Interviewer: What chemical problem does this site on the winged helix-turn-helix transcriptional regulator pose for a nanobody?

Designer: The surface is mostly helical, with hydrophobic side chains lying among charged and polar ones. A binder has to cover the greasy parts while giving partners to the polar groups it takes out of water. The structures here are models, so every effect on binding is a prediction rather than a measurement.

Interviewer: We start from two sequences, each numbered sequentially, with no antibody numbering scheme.

Target: MDTMQKLSQERVEFAANMFKLLGHPLRLRIVELLDLQGEMTVTEIQTAVEEPQSTVSIYLNRMKTVGLLTSRREGNQSFYTLAEPKLRTLLDCLRGCPLDE

Starting nanobody: QVQLVESGGGLVQAGGSLRLSCAASGITSSNFVTAWYRQDPGKQRALVARILLFNGIIYDDSVKGRFTISRDNAKNTVHLQMNSLKPEDTAVYYCNAIDLEDFDEYWGQGTQVTVSS

How do they meet?

Designer: The nanobody's CDR2 lies against target residues including Phe14, Met18 and Leu68. CDR3 spans Asn17, Leu21, Arg27 and Arg62, while CDR1 reaches Lys20 and Val66. Each mutant is compared with the parent sequence, meaning the best design so far.

Interviewer: What does F103R do in CDR3?

Designer: It is predicted to be deleterious. The binder's Phe103 rests against target Leu21, Arg27, Tyr59, Arg62 and Met63, with a backbone hydrogen bond to Arg62. The mutant has no reliable placement, plausibly because it puts a positive charge between two arginines.

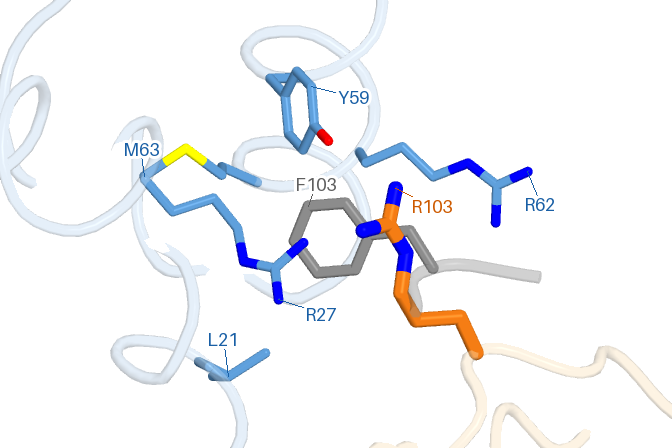
F103R is shown with target Leu21, Arg27, Tyr59, Arg62 and Met63, with the old side chain gray, the new one orange and target residues blue. The close-ups each come from a single predicted structure, whose polar contacts are dashed; the text follows the consensus of the predictions, so the two can differ.

Interviewer: And L53W, in CDR2?

Designer: The prediction is beneficial, and this becomes the parent sequence. Leu53 touches target Leu21 and shares a backbone hydrogen bond with Val66. Tryptophan keeps both, spreads over Phe14, Asn17, Met18, Gly67, Leu68 and Glu84, and adds hydrogen bonds to Asn17 and the Gly67 backbone. The broad ring probably buries more hydrophobic surface.

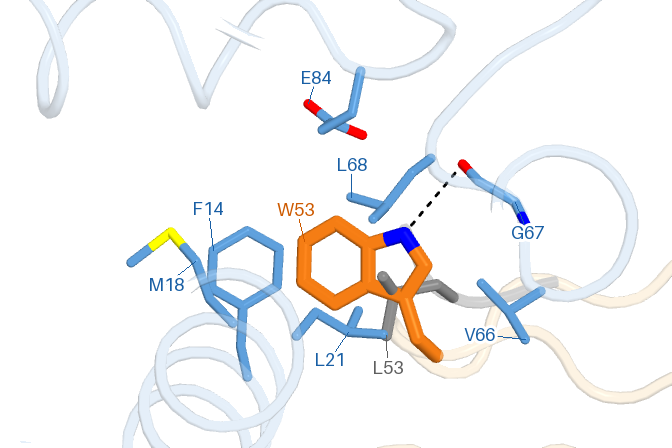
L53W is shown with target Phe14, Met18, Leu21, Val66, Gly67, Leu68 and Glu84.

Interviewer: How does L100Y fare in CDR3?

Designer: This mutation is predicted to be deleterious. Like leucine, tyrosine touches target Asn17, Lys20 and Leu21 and hydrogen-bonds to Arg27 through its backbone. The binder's Glu101 loses contact with Lys20, however, so the ring may disturb the loop.

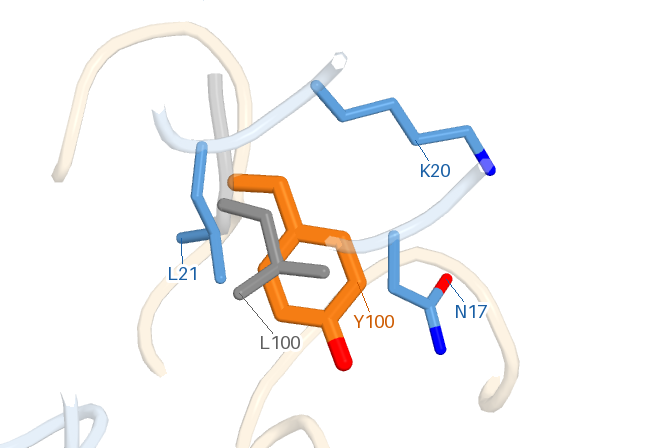
L100Y is shown with target Asn17, Lys20 and Leu21.

Interviewer: What about E101D next door?

Designer: Its predicted effect is deleterious. The binder's Glu101 lies along target Lys20, and its backbone bonds to Arg27. Aspartate keeps the charge with a shorter reach, but the model cannot place this mutant reliably, leaving the cause unclear.

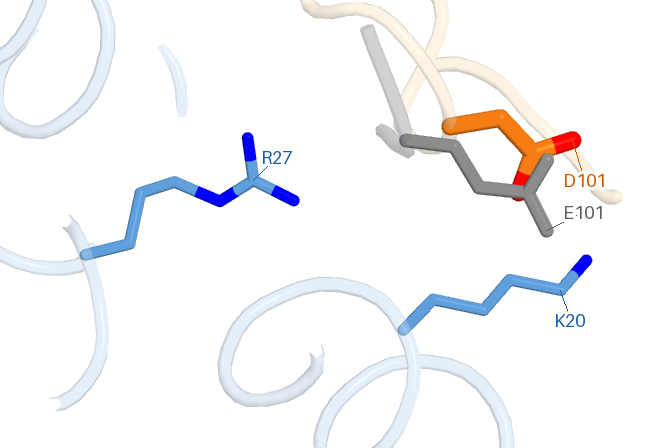
E101D is shown with target Lys20 and Arg27.

Interviewer: And the same substitution further along CDR3, E105D?

Designer: That is predicted to be beneficial and is carried forward. Either acid forms a salt bridge with target Arg62, and the binder's Ile98 loses contact with Thr65. A shorter side chain may give up less freedom on pairing, but the contacts don't explain the gain.

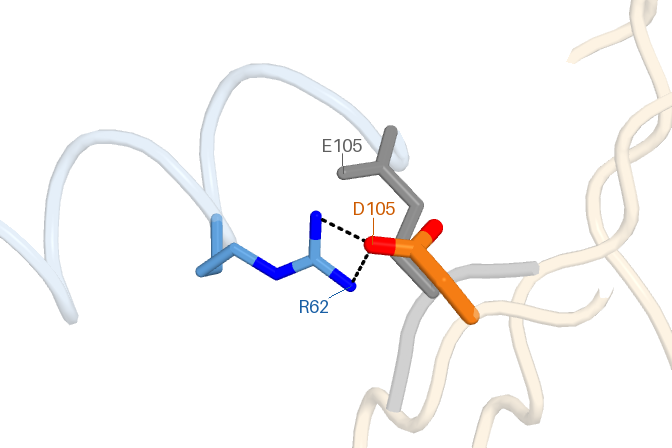
E105D is shown with target Arg62.

Interviewer: With Asp105 in place, what does L100Y do?

Designer: Here it is predicted to be strongly deleterious. Tyrosine keeps leucine's partners, and the binder's Ile98 regains target Thr65, but Glu101 parts from target Lys20 and Phe103 from target Leu21. The cost seems to fall on its neighbors in the loop.

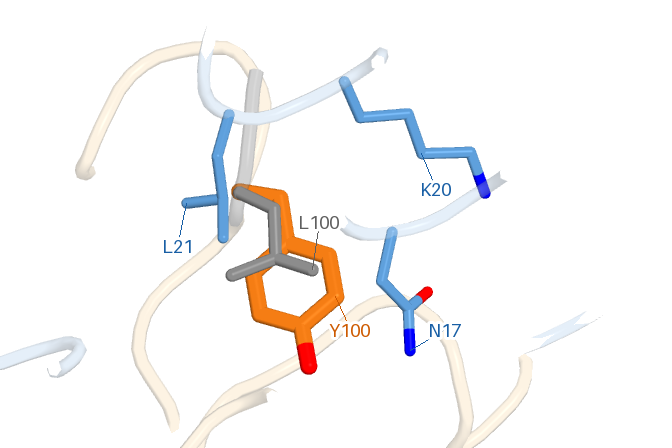
L100Y is shown with target Asn17, Lys20 and Leu21.

Interviewer: And E101D on this parent sequence?

Designer: The predicted effect is again deleterious. Aspartate keeps glutamate's contact with target Lys20 and the backbone bond to Arg27, while the binder's Ile98 regains Thr65. Nothing in those contacts accounts for the decline.

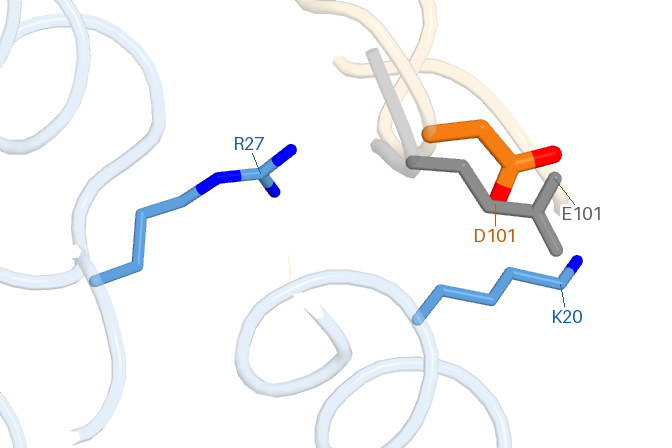
E101D is shown with target Lys20 and Arg27.

Interviewer: What happens with N31G/W53L?

Designer: The pair is predicted to be beneficial and gives the new parent sequence. In CDR1, Asn31 hydrogen-bonds to target Lys20, whereas Gly31 uses its backbone to bond with both Asn17 and Lys20. Having no side chain may let it approach the helix more closely.

Leu53 gives up tryptophan's contacts with target Phe14, Leu21 and Glu84 and its bond to Gly67, but touches Val66 and Leu68. The binder's Phe54 regains Met18 and Glu84, and its Asn73 bonds to Glu13, though its Ser30 loses a bond to Asn17. Neither mutation can be credited alone.

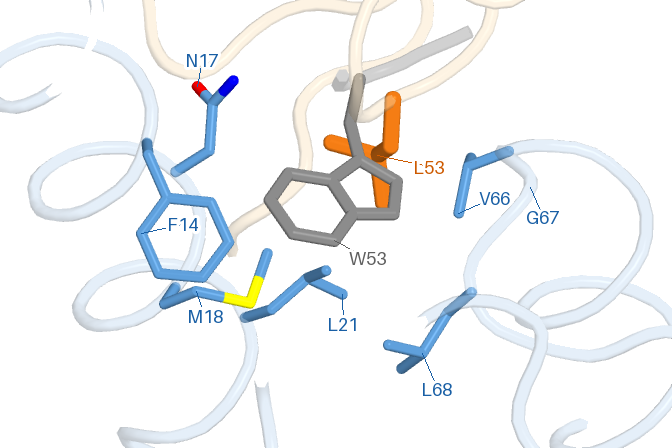
W53L is shown with target Phe14, Asn17, Met18, Leu21, Val66, Gly67 and Leu68.

Interviewer: F103Y adds a hydroxyl. What follows?

Designer: A strongly deleterious effect is predicted. Tyrosine retains phenylalanine's contacts with target Arg27, Arg62, Met63 and Val66 but loses Leu21, and the binder's Leu100 loses its backbone bond to Arg27. The pocket probably accommodates the extra polar group poorly.

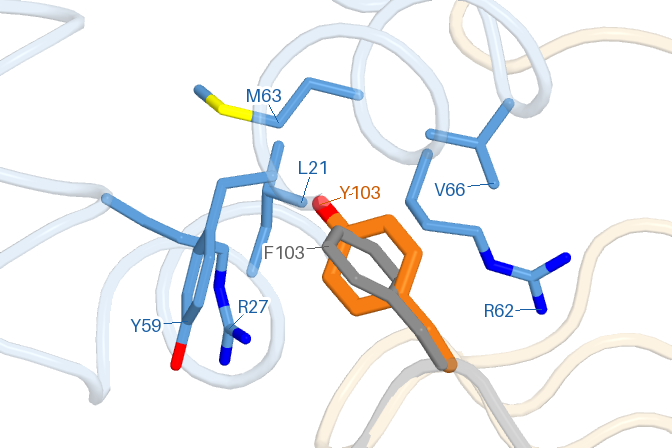
F103Y is shown with target Leu21, Arg27, Tyr59, Arg62, Met63 and Val66.

Interviewer: How about R50K/F54K/D105L?

Designer: Together they are predicted to be strongly deleterious, with no dependable model of the complex. In the parent sequence, Arg50 touches target Thr65, Phe54 covers Phe14, Met18, Leu68 and Glu84, and Asp105 pairs with Arg62. Putting charge on a greasy patch and removing a salt bridge could both hurt.

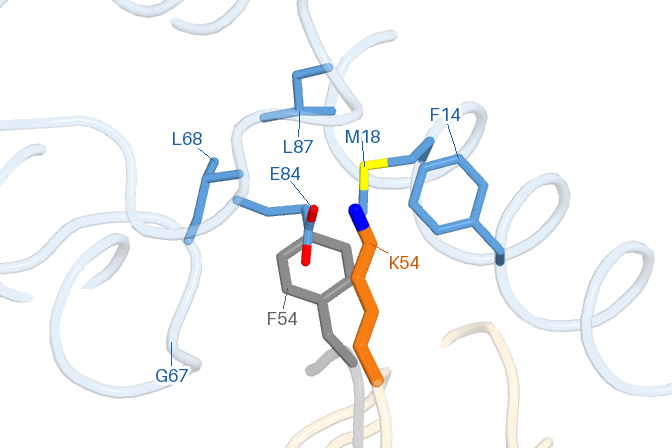
F54K, laid onto the parent's pose, is shown with target Phe14, Met18, Gly67, Leu68, Glu84 and Leu87.

Interviewer: And R50N/F54Q/D99Y?

Designer: This mutant is predicted to be deleterious. Asn50 still touches target Thr65 and adds a bond to its backbone, but Gln54 keeps only Phe14 of phenylalanine's partners. In CDR3, Tyr99 finds no lasting contact where Asp99 forms a salt bridge with target Lys20. Gains elsewhere, including a bond from the binder's Asn55 to target Glu10, apparently don't compensate.

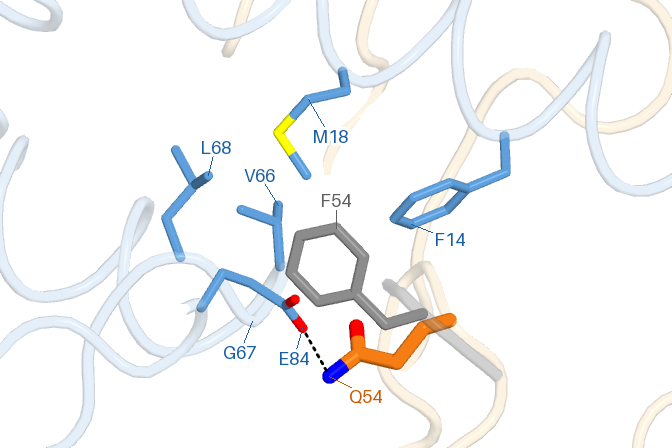
F54Q is shown with target Phe14, Met18, Val66, Gly67, Leu68 and Glu84.

Interviewer: What does S29N/F103T give?

Designer: The prediction is strongly deleterious, and no trustworthy binding arrangement emerges. The binder's Ser29 only grazes target Glu13, while Phe103 fills a pocket. I suspect threonine is too small and polar there, although the two mutations aren't separated.

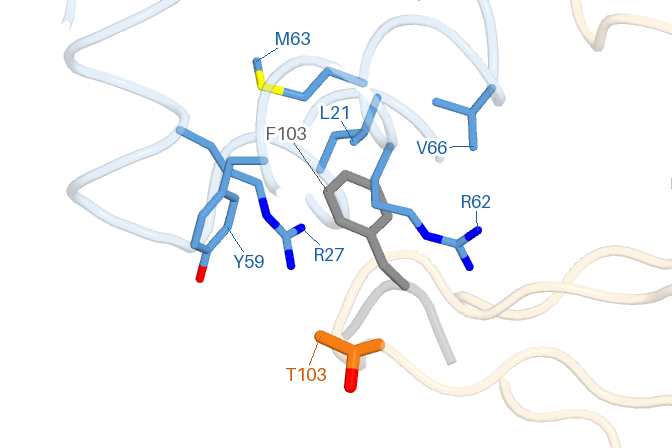
F103T, laid onto the parent's pose, is shown with target Leu21, Arg27, Tyr59, Arg62, Met63 and Val66.

Interviewer: What about V33A/D99P/F103L?

Designer: That combination is predicted to be strongly deleterious. Ala33 still touches target Val66, but Pro99 forfeits the Lys20 salt bridge. Leu103 loses target Leu21, Met63 and the backbone bond to Arg62, despite being hydrophobic. The binder's Asp104 gains a salt bridge with Arg62, while its Gly31 and Leu53 lose contacts. The damage may well be shared.

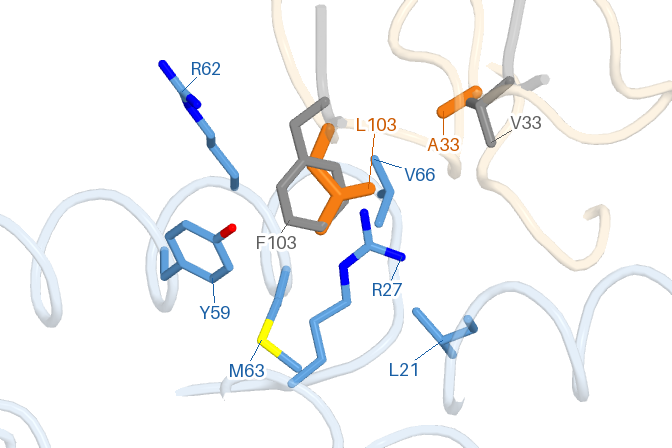
F103L and V33A are shown with target Leu21, Arg27, Tyr59, Arg62, Met63 and Val66.

Interviewer: How does G56R/E101D/D102S compare?

Designer: It is predicted to be beneficial, and the parent sequence takes all three mutations. In CDR2, Arg56 hydrogen-bonds to the backbone of target Gly67, where glycine has no stable contact. Asp101 keeps Lys20 and Arg27 and adds side-chain and backbone bonds to target His24. Ser102, like the aspartate before it, only brushes Arg27. Since E101D alone is unfavorable on earlier parents, its value may depend on its surroundings, or the other mutations may supply the gain.

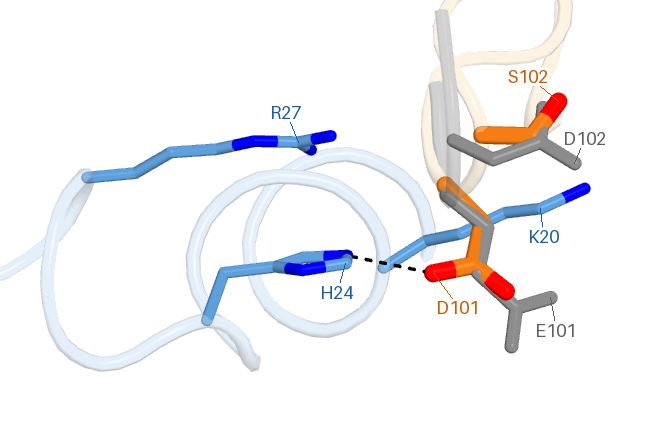
E101D and D102S are shown with target Lys20, His24 and Arg27.

Interviewer: What is the result for R50M/F54Y/I98V?

Designer: It is predicted to be strongly deleterious, and the mutant cannot be positioned with confidence. The mutations remove the charge of Arg50 beside target Thr65, add a hydroxyl to the ring covering Phe14 and Met18, and shorten Ile98, which touches Arg62 and Val66. Any of them could be responsible.

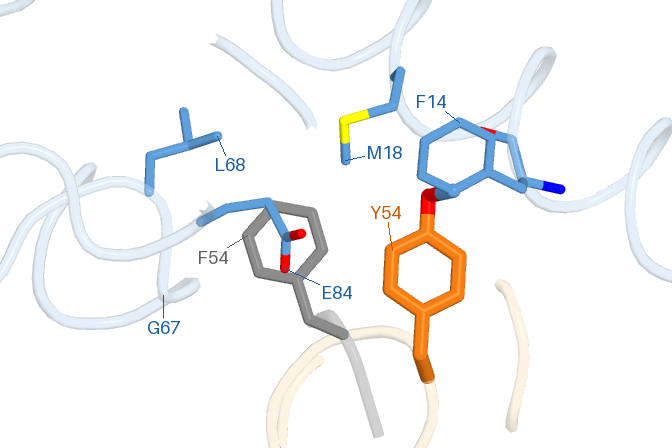
F54Y is shown with target Phe14, Met18, Gly67, Leu68 and Glu84.

Interviewer: And V33S/L53W?

Designer: These are predicted to be deleterious together. Ser33 keeps valine's contact with target Val66, and Trp53 again reaches Phe14, Leu21 and Glu84. But the binder's Phe54 loses target Met18 and Leu68, and Gly31 loses its bond to Lys20. The two rings may compete for one patch, though a polar serine against Val66 could also be costly.

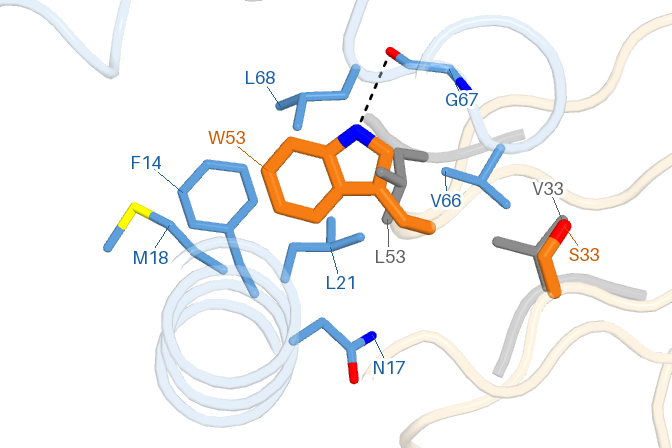
L53W and V33S are shown with target Phe14, Asn17, Met18, Leu21, Val66, Gly67 and Leu68.

Interviewer: What does L100Y do in the present parent sequence?

Designer: Its predicted effect is strongly deleterious. Tyrosine keeps target Asn17, Val66 and the Arg27 bond, but loses leucine's contacts with Lys20 and Leu21. The binder's Gly31 also loses its bond to Lys20, and Leu53 leaves Met18, again suggesting that the ring displaces its neighbors.

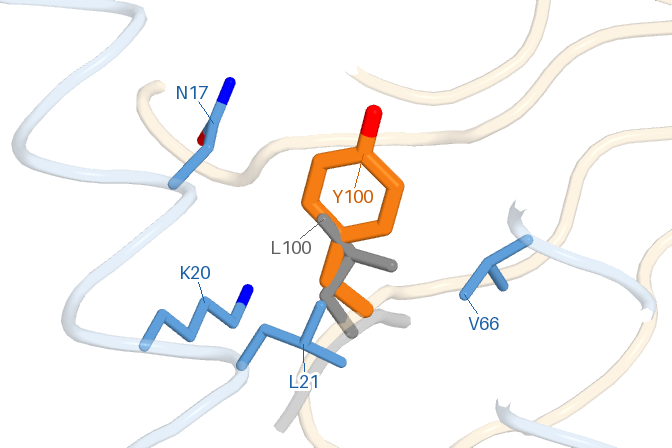
L100Y is shown with target Asn17, Lys20, Leu21 and Val66.

Interviewer: And L52Y/L100Y/D101W?

Designer: The three are predicted to be strongly deleterious, with no credible bound arrangement. The binder's Leu52 normally sits against target Val66 and Gly67, Leu100 against Leu21 and its neighbors, and Asp101 bonds to His24. Three large rings may crowd the interface, and L100Y is already unfavorable alone.

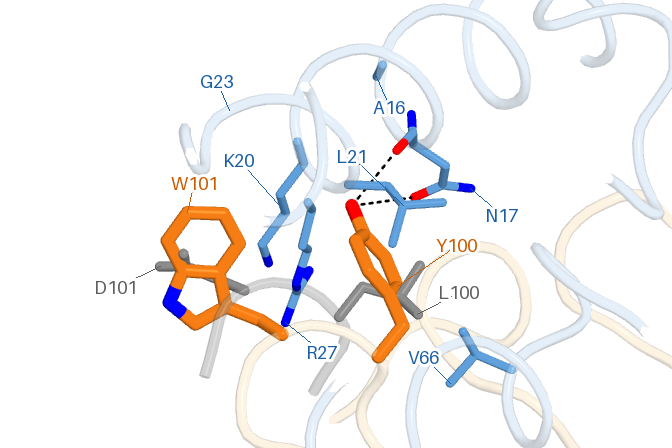
L100Y and D101W are shown with target Ala16, Asn17, Lys20, Leu21, Gly23, Arg27 and Val66.

Interviewer: What about L52I?

Designer: It is predicted to be neutral, so Leu52 stays. Isoleucine, of the same size and similarly hydrophobic, touches the same target Val66 and Gly67. The binder's Arg56 trades its bond to Gly67 for one to the Ala83 backbone and a salt bridge with Glu84, with no clear net gain.

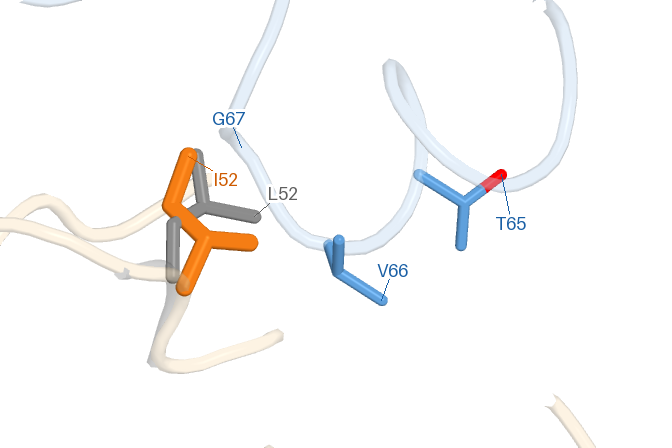
L52I is shown with target Thr65, Val66 and Gly67.

Interviewer: Which design comes out best overall?

Designer: The one carrying N31G/G56R/E101D/D102S/E105D, with position 53 back at leucine. It is predicted to be a large improvement on the start, and its modeled interface is confident.

Final nanobody: QVQLVESGGGLVQAGGSLRLSCAASGITSSGFVTAWYRQDPGKQRALVARILLFNRIIYDDSVKGRFTISRDNAKNTVHLQMNSLKPEDTAVYYCNAIDLDSFDDYWGQGTQVTVSS

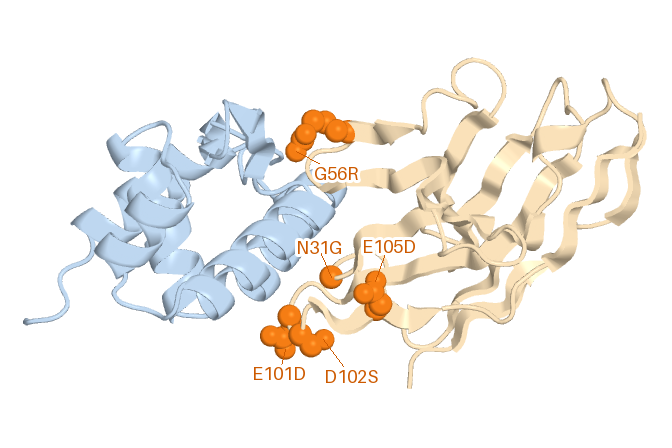
The final complex is shown with the target pale blue, the binder pale orange and side chains that differ from the start as orange spheres.

Interviewer: So what does this target want from a binder?

Designer: The predictions favor a closely fitted hydrophobic core. The binder's Phe103 suits the pocket around target Leu21 and Met63, and Leu100 fits beside it, against Asn17, Lys20 and Leu21. In CDR2, Leu53 and Phe54 share the patch around target Met18 and Leu68, though the evidence for Phe54 comes only from combined mutations. Position 52 accepts leucine or isoleucine, while tryptophan at 53 helps only in some settings.

Around that core, the predictions favor polar partners: the binder's Asp105 for target Arg62, Asp99 for Lys20, the Gly31 backbone for Asn17 and Lys20, Arg56 for the Gly67 backbone, and Asp101 for His24. Of these, only Asp105 shows a predicted benefit on its own.

They argue against tyrosine at 100, against arginine or tyrosine at 103, and, less directly, against smaller residues at 103 or polar ones at 54. A larger side chain has to be judged by what its neighbors lose as well as by what it touches.